# Substitutions in a nanobody against a Methanosarcinaceae histidine kinase

The starting design is a 126-residue nanobody that sits against a Methanosarcinaceae histidine kinase mainly through CDR1, supported by CDR2, CDR3 and one framework residue. Every structure and binding effect described here is computed, not measured.

Target sequence: MKKFDINLESLINSSPIVIFLCKATENWPVELITENVRNFGHEVEEFTLRGVRYLDIVHPEDKEKVKEEVARCSEKGCAELTQEYRIFTASGEVRWVEVKVLIRRDENGRVSHYQGTLCDATQRKKAEESVQKALKKKNELKNIIKSSPVFVFLCKPEERWPVEFVSENITKLEYTPEDFTSGKIKFEDLIHPEDRKRIRSEVARFSREGYEECT

Starting nanobody: QVQLVESGGGLVQAGGSLRLSCAASGRRVYLYDFGWFRQAPGKEREIVGAINHDGSSTYYADSVRGRVTISRDYAQNTVYLQMNSLKPEDTAVYYCAAVFNLDDEPPLPEEEYDYWGQGTQVTVSS

The predicted pose of the binder on its target:
């Protein structure tokens, strides 16, 4: 395998996954960390030569939780756990990481090392936050709709909004769908005269932005 | 390569309050310990207080204990000195200082600090 004689260290270091080994002593001194920690602006030598410890780069608000979760798993005899928390880059930027930790024990069964992988989770966390925000907004709208009757109209974007389709529950208001689809009643006719100007403006804005709510 | 800029000094009446700020810039400033020092006219510069890099340990000199609080804002890389119940004896130039230190306790001697700001004047009138 001549052209596939790949340097394993190069493959690891081109990966988004940082591999580390720490002593299970105060603040977790780093014995080994792969060069791709540079993805976070850190250099291997700051850990191995200058004594920066693993917990030193963990966000202070997360440090105790990280330690407590690992300690709890160790006391239960767990071999591994997965954590999410924040770390600093060298420039001080906060990044979310997903860390998988293997708890290593010595001959006497005492925890000796934490071995693990660290992966940037910032984009995933941002996407999750965006989805949660959108879900929260959707639930607020659902509650508003739930507190009132909901009728569905499909209208032409023409003057006074002729109705092409209306849901059959319109009969609760003592109309028939044909009252609208025949052209006898336009959607604007259902709007209180004092509100028509405002609602025309809002619909025009939605049409330019390509927004329409359907159920 | 760390730069420190103090602000928030000025004239204040005895019994009043003042918050000093130290804006830090440079690589890995979140790993730095910070100290606040002051120098009154004709006196040696003395420590007011210090905070370690992750905020888990603080020190306050006896002359100010109970009247000052040091805190950090990691998003802005700023260290604050909140001073309350100010006395005329607190009149001095206040300096922010920083050092890369991985110990759990911030150093107290000024000789241990590598980077210094230019200072900000605090004057407490009676």
């Amino acid at each position: 395998m001549k052209k596939f004689d790949i340097n394993l260290e190069s493959l690891i270091n081109s990966s988004p996954i940082v591999i580390f080994l720490c002593k299970a002593t105060e603040n977790w001194p780093v014995e080994l960390i792969t060069e791709n920690v540079r993805n976070f602006g850190h250099e291997v030598e700051e850990f191995t030569l200058r004594g920066v410890r693993y917990l030193d780069i963990v966000h202070p608000e997360d440090k105790e939780k990280v330690k407590e979760e690992v300690a709890r798993c160790s006391e239960k005899g767990c071999a591994e756990l997965t954590q999410e928390y924040r770390i600093f880059t060298a420039s001080g930027e906060v990044r979310w990481v997903e860390v998988k930790v293997l708890i290593r024990r010595d001959e006497n069964g005492r925890v000796s090392h934490y071995q693990g992988t660290l992966c940037d989770a910032t984009q995933r966390k941002k996407a999750e936050e965006s989805v949660q925000k959108a879900l929260k907004k959707k639930n607020e709208l659902k509650n508003i709709i739930k507190s009132s009757p909901v009728f569905v109209f499909l209208c032409k974007p023409e003057e006074r909004w002729p109705v092409e389709f209306v849901s059959e529950n319109i009969t609760k208001l003592e109309y028939t769908p044909e009252d609208f689809t025949s052209g006898k009643i336009k959607f604007e006719d259902l709007i209180h005269p004092e509100d028509r100007k405002r609602i025309r403006s809002e619909v025009a804005r939605f049409s330019r932005e390509g927004y329409e709510e359907c159920t | 390569q760390v730069q420190l800029v103090e602000s928030g000094g000025g004239l204040v009446q005895a019994g009043g309050s003042l918050r000093l700020s130290c804006a830090a810039s440079g690589r890995r400033v979140y790993l730095y310990d910070f100290g606040w020092f002051r120098q009154a006219p004709g006196k040696e510069r003395e420590i007011v207080g210090a905070i370690n890099h992750d905020g888990s340990s603080t020190y306050y000199a006896d002359s100010v204990r109970g009247r000052v609080t040091i805190s950090r804002d990691y998003a802005q890389n700023t260290v604050y000195l909140q001073m309350n119940s100010l006395k005329p004896e607190d009149t001095a130039v206040y300096y922010c200082a920083a050092v890369f230190n991985l110990d759990d306790e911030p150093p107290l001697p000024e000789e241990e600090y590598d980077y210094w700001g230019q200072g900000t004047q605090v004057t407490v009138s009676s």

Numbering is sequential along each chain, rather than following an antibody scheme. In CDR1, Arg27 hydrogen-bonds to the backbone of target Gly41, while Arg28, Tyr30 and Leu31 lie against neighboring surface. CDR2 Asp54 forms a salt bridge with target Lys63, framework Tyr74 rests on target Pro60 and Phe88, and CDR3 Leu102 reaches target Arg53. Each mutant is compared with the reference, the best design up to that point.

## 1. Leu31→Phe and Asp104→Asn

Leu31 packs against target Val52 and Asp56, while Asp104 in CDR3 lies near the like-charged target Glu26. With both substitutions, the complex is predicted to be less stable. No reliable pose emerges. The larger ring may fit poorly at position 31, but the two effects cannot be separated.

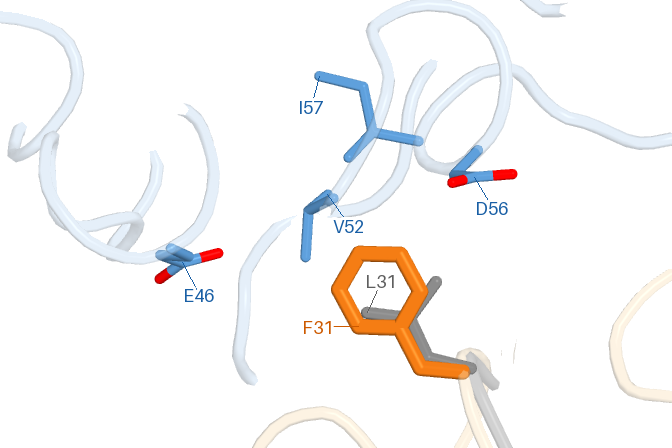
Leu31→Phe near target Val52, Asp56 and Ile57, with the old side chain gray, the new one orange and target residues blue. In every panel, a dashed line is a polar contact in that particular model; the text counts only contacts that most of the models share.

## 2. Tyr30→Phe and His53→Lys

Tyr30 rests on target Phe88, Ala90 and Gly92, and His53 in CDR2 grazes target Asp56. Swapped into the reference, the pair boosts predicted binding, and both substitutions are kept. Phe30 contacts target His42, Ile57 and Phe88, whereas Lys53 sits near the like-charged target Arg53. Losing the hydroxyl plausibly lets the ring settle into a hydrophobic patch, although neither change is tested alone.

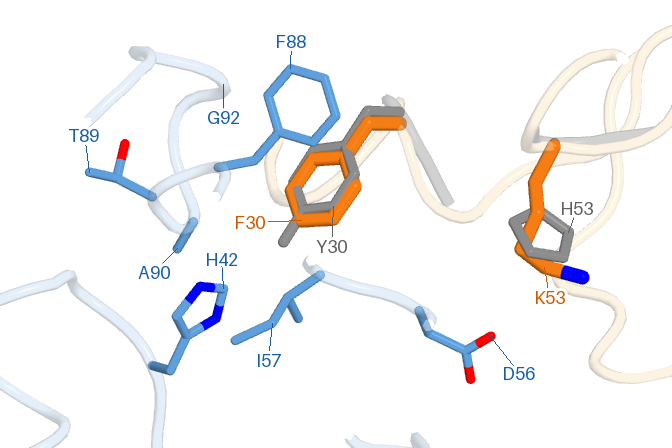
Tyr30→Phe and His53→Lys with target His42, Asp56, Ile57 and Phe88.

## 3. Phe30→Tyr and Leu102→Ile

Phe30 occupies that patch, while Leu102 touches target Gly51 and makes a backbone hydrogen bond to target Arg53. For this pair, binding is expected to fall sharply. The mutant has no dependable placement. The restored hydroxyl may be costly to bury, and isoleucine's branching near the backbone may disturb CDR3.

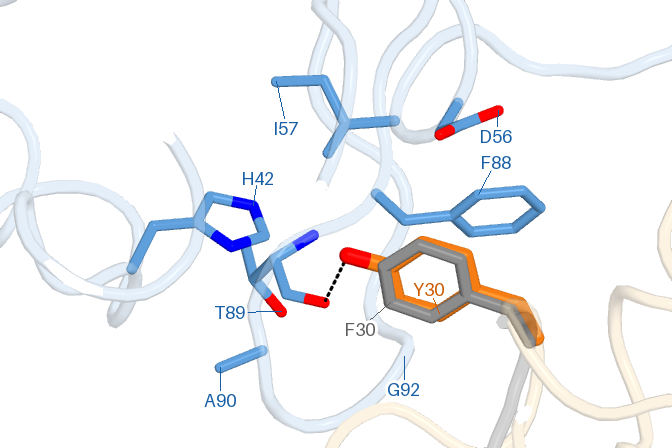
Phe30→Tyr beside target His42, Ile57 and Phe88.

## 4. Arg28→Pro and Leu102→Asn

Arg28 forms a salt bridge with target Glu46 and a backbone-to-backbone hydrogen bond with target Ala90, but lies near target Arg50. Leu102 meets target Gly51 and Arg53. The mutant should, by prediction, bind far less tightly than the reference. Its position is unresolved. Proline lacks an amide hydrogen and restricts the backbone, which could break the Ala90 bond, while asparagine gives up leucine's nonpolar surface.

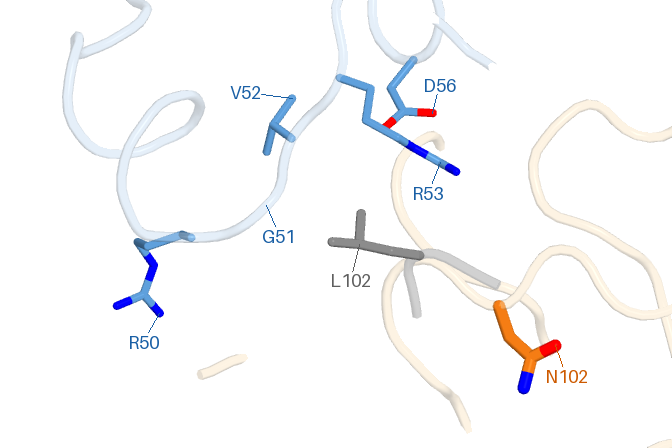
Leu102→Asn near target Gly51, Val52 and Arg53.

## 5. Phe100→Glu and Asp104→Ser

In CDR3, Phe100 brushes target Arg50 and Val52, and Asp104 lies near target Glu26. The effect on the binder is neutral: predicted affinity is about unchanged, and the reference stays. Neither new residue holds a contact, though binder Lys53 and Asp103 gain salt bridges to target Asp56 and Arg53, respectively. Both mutated positions appear peripheral.

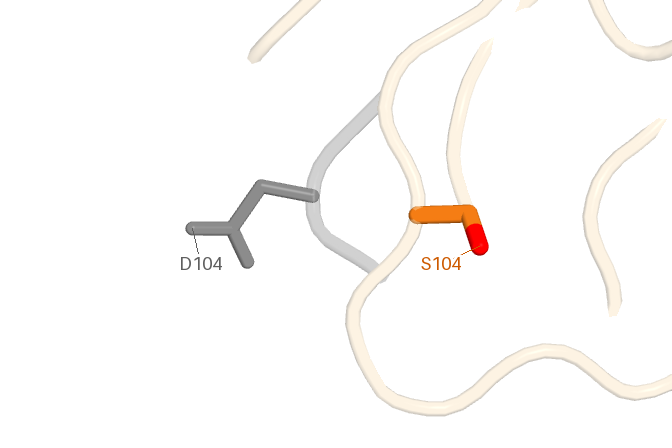
Asp104→Ser in superposition, with no target residue close enough to draw.

## 6. Lys53→Val and Leu102→Asn

Lys53 is close to target Arg53, the residue that Leu102 hydrogen-bonds beside target Gly51. Assuming the binder acquires both changes, the modelled complex is much less stable. No trustworthy pose is found. Asn102 is shared with mutant 4, which casts suspicion on it without clearing Val53.

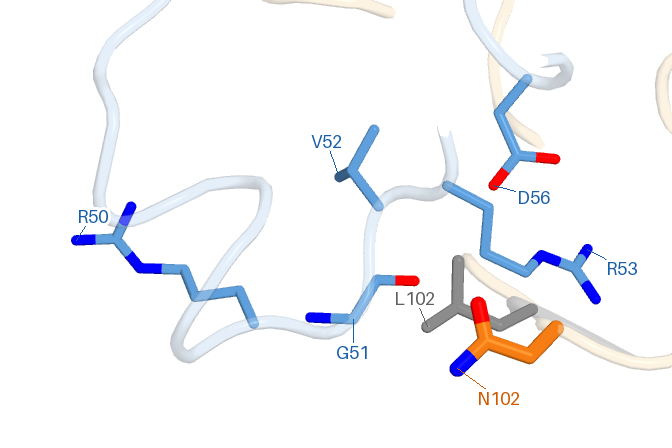
Leu102→Asn with target Arg50, Gly51, Arg53 and Asp56.

## 7. Arg28→Gly and Ser56→Asp

Arg28 contacts target Glu46 and Ala90 and lies near target Arg50, while Ser56 in CDR2 has no lasting contact. Introduced into the reference, these substitutions improve predicted binding, and both carry forward.

Gly28 retains the backbone bond to target Ala90, and the binder's new Asp56 stays free of the target. Binder Lys53 now pairs with target Asp56, though near target Lys63. Phe100 packs on target Arg50, and Asp54 leaves target Pro60. Relief of repulsion from Arg50 may contribute, especially as binder Arg27 supplies a salt bridge to target Glu46 in this design.

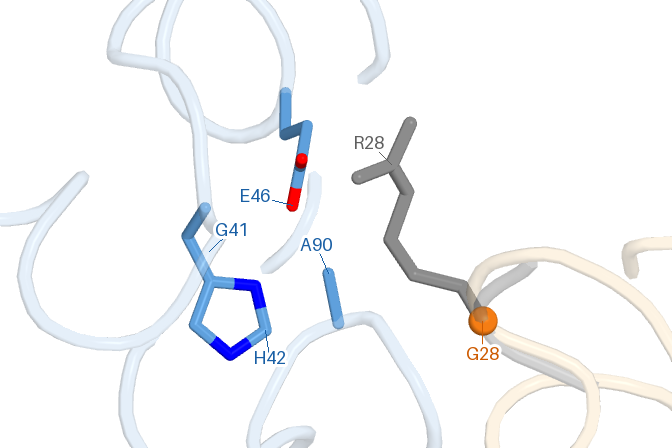
Arg28→Gly beside target Gly41, His42, Glu46 and Ala90.

## 8. Phe30→Trp, Leu31→Asp and Asp54→Phe

Phe30 contacts target His42, Ile57, Phe88 and Ala90, Leu31 covers target Val52 and Asp56, and Asp54 pairs with target Lys63. For these three changes, the model expects a steep fall in binding. The pose is uncertain. Tryptophan may be too bulky, Asp31 would face a like charge, and Phe54 cannot form the salt bridge.

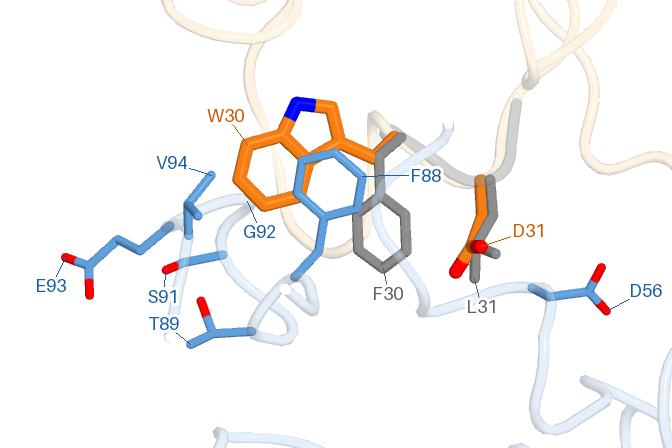
Phe30→Trp and Leu31→Asp in superposition, with target Asp56, Phe88 and Gly92.

## 9. Phe30→Thr and Tyr32→Glu

Phe30 lies against the patch around target Ile57 and Phe88, whereas Tyr32 only skims target Arg50. This mutant is expected to bind far less tightly than the reference. It finds no convincing pose. Threonine probably covers too little of the patch, and any attraction between Glu32 and target Arg50 does not appear to compensate.

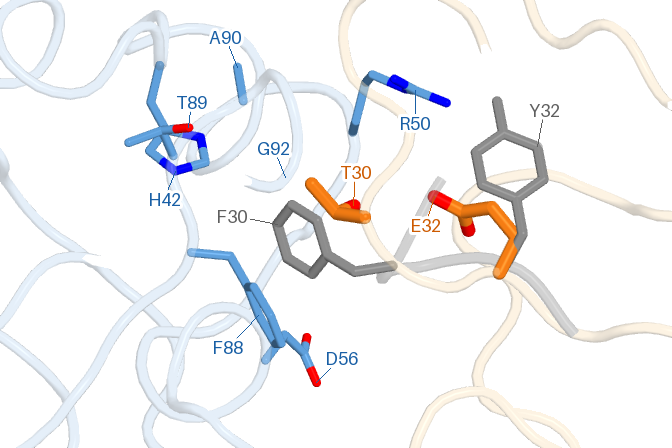
Phe30→Thr and Tyr32→Glu in superposition, with target His42, Arg50 and Phe88.

## 10. Arg27→Gly, Phe30→Met and Asp54→Asn

Arg27 engages target Gly41, Glu46 and Ala90, Phe30 sits in the hydrophobic patch, and Asp54 pairs with target Lys63. Together, the changes greatly lower predicted affinity. No reliable contacts can be assigned. Both salt bridges lose their binder charge and a flexible chain replaces the ring, so several causes are plausible.

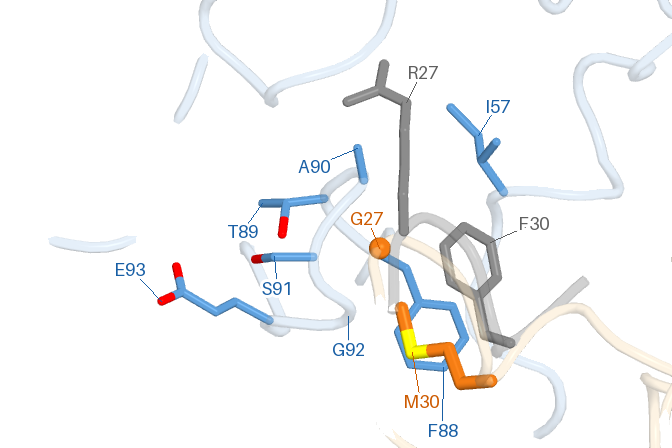
Phe30→Met and Arg27→Gly in superposition, with target Ile57, Phe88 and Ala90.

## 11. Val29→Leu, Asp104→Glu and Glu110→Gln

Val29 in CDR1 and Glu110 in CDR3 have no persistent target contacts, and Asp104 is near target Glu26. With all three substitutions, the complex is predicted to be about as stable as before, so none is kept. The new residues make no steady contacts. Binder Asp103 gains a salt bridge to target Arg53, perhaps offsetting the loss of Phe30's contact with target His42 and Leu102's with target Gly51.

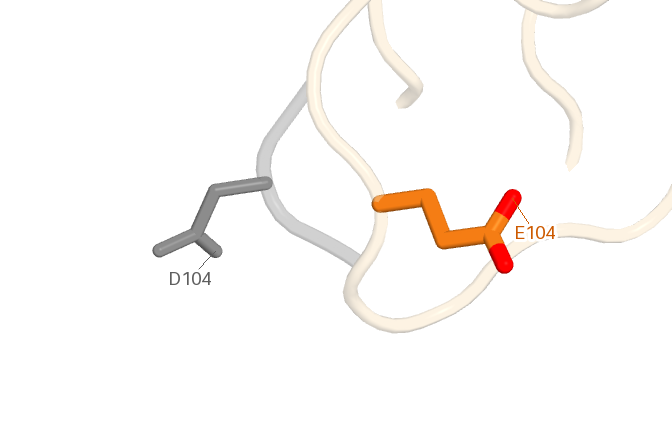
Asp104→Glu in superposition, with no target residue near enough to show.

## 12. Val29→Leu, Asp104→Glu and Pro107→Val

Like Val29, Pro107 in CDR3 makes no sustained contact, while Asp104 remains near target Glu26. Swapped into the reference, this set strengthens predicted binding, and all three are retained.

None of the new residues steadily touches the target. Phe30 gains target Gly92 and loses His42, Phe100 leaves target Val52, and Leu102 leaves target Gly51. These contacts do not explain the gain. Comparison with mutant 11 suggests that Val107, or keeping Glu110, matters, possibly through CDR3 shape.

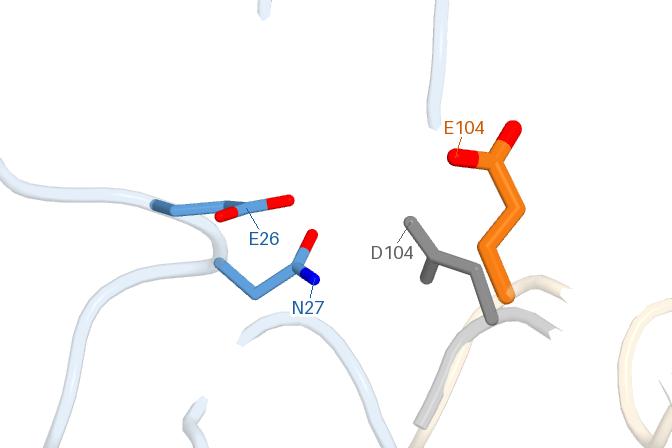
Asp104→Glu with target Glu26 and Asn27.

## 13. Arg27→Glu, Phe30→Leu and Leu102→Gln

Arg27 engages target Gly41, Glu46 and Ala90, Phe30 packs on target Ile57, Phe88 and Gly92, and Leu102 keeps its backbone bond to target Arg53. For this combination, binding is expected to drop substantially. The binder cannot be placed with confidence. Glu27 would repel target Glu46, and the loss of the ring and the added polarity at 102 may compound this.

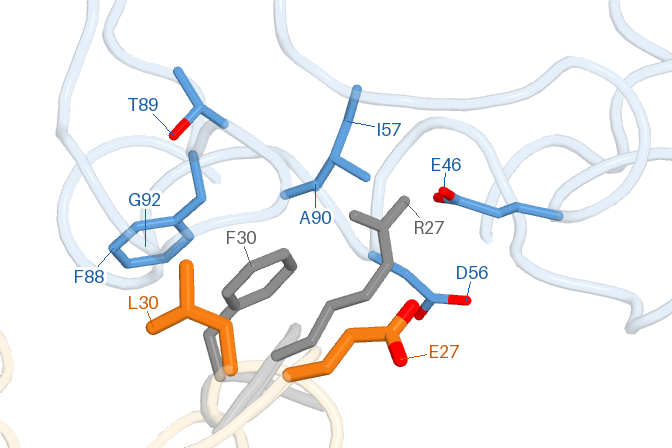
Phe30→Leu and Arg27→Glu in superposition, with target Glu46, Ile57 and Phe88.

## 14. Gly28→Trp and Tyr32→Asp

Gly28 bonds to the backbone of target Ala90, and Tyr32 lightly touches target Arg50. The mutant should bind much less tightly than the reference, according to the prediction. Neither new residue holds a contact, and binder Arg27 loses its salt bridge to target Glu46. The bulky indole may displace CDR1, although Asp32 could also contribute.

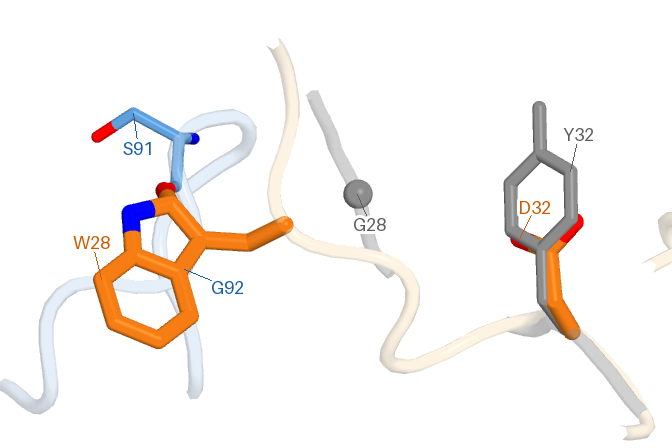
Gly28→Trp and Tyr32→Asp in superposition, with target Ser91 and Gly92.

## 15. Phe30→Pro and Leu102→Ile

Phe30 rests on target Ile57, Phe88 and Gly92, and Leu102 hydrogen-bonds to target Arg53. The result is a large loss of predicted affinity. No pose is well supported. Proline removes the aromatic surface and may distort CDR1, while Ile102 remains a suspect shared with mutant 3.

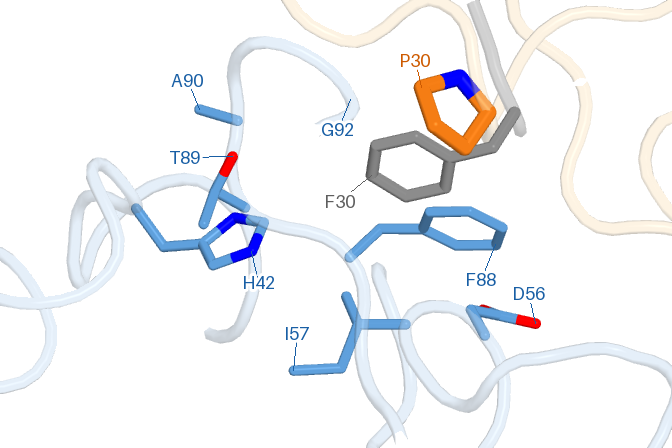
Phe30→Pro near target Ile57, Phe88 and Gly92.

## Final design and target preferences

Mutant 12 is the best overall, carrying Arg28→Gly, Val29→Leu, Tyr30→Phe, His53→Lys, Ser56→Asp, Asp104→Glu and Pro107→Val. Its predicted binding is far better than that of the starting design, and its interface is modelled with moderate confidence.

Final nanobody: QVQLVESGGGLVQAGGSLRLSCAASGRGLFLYDFGWFRQAPGKEREIVGAINKDGDSTYYADSVRGRVTISRDYAQNTVYLQMNSLKPEDTAVYYCAAVFNLDEEPVLPEEEYDYWGQGTQVTVSS

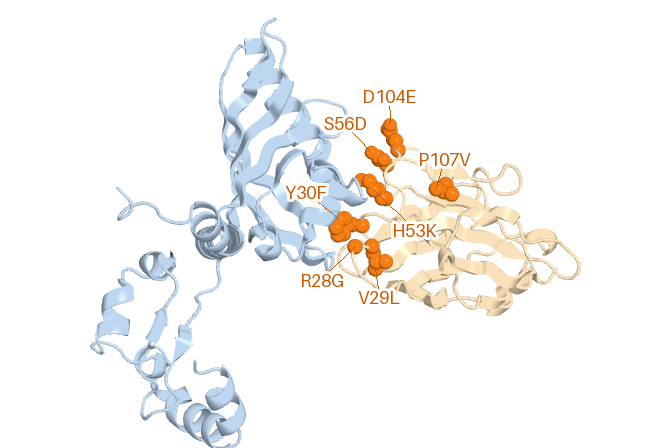
The whole final complex, with the target pale blue, the binder pale orange and side chains that differ from the start as orange spheres.

The predictions favor a hydrophobic center: Phe30 on target Ile57, Phe88 and Gly92, flanked by Leu31 on target Val52 and Asp56 and Tyr74 on target Pro60 and Phe88. Around it they favor complementary charges, with Arg27 at target Glu46, Lys53 at target Asp56 and Asp54 at target Lys63. Backbone hydrogen bonds link Gly28 to target Ala90 and Leu102 to target Arg53. Phe100 packs on target Arg50 but appears replaceable, as does the residue at binder position 104.

The predictions disfavor replacing Phe30 or Leu102, placing proline or tryptophan at binder position 28, making position 32 acidic, and removing the charges at 27 and 54. Because every mutant combines substitutions, these preferences are inferences rather than isolated effects.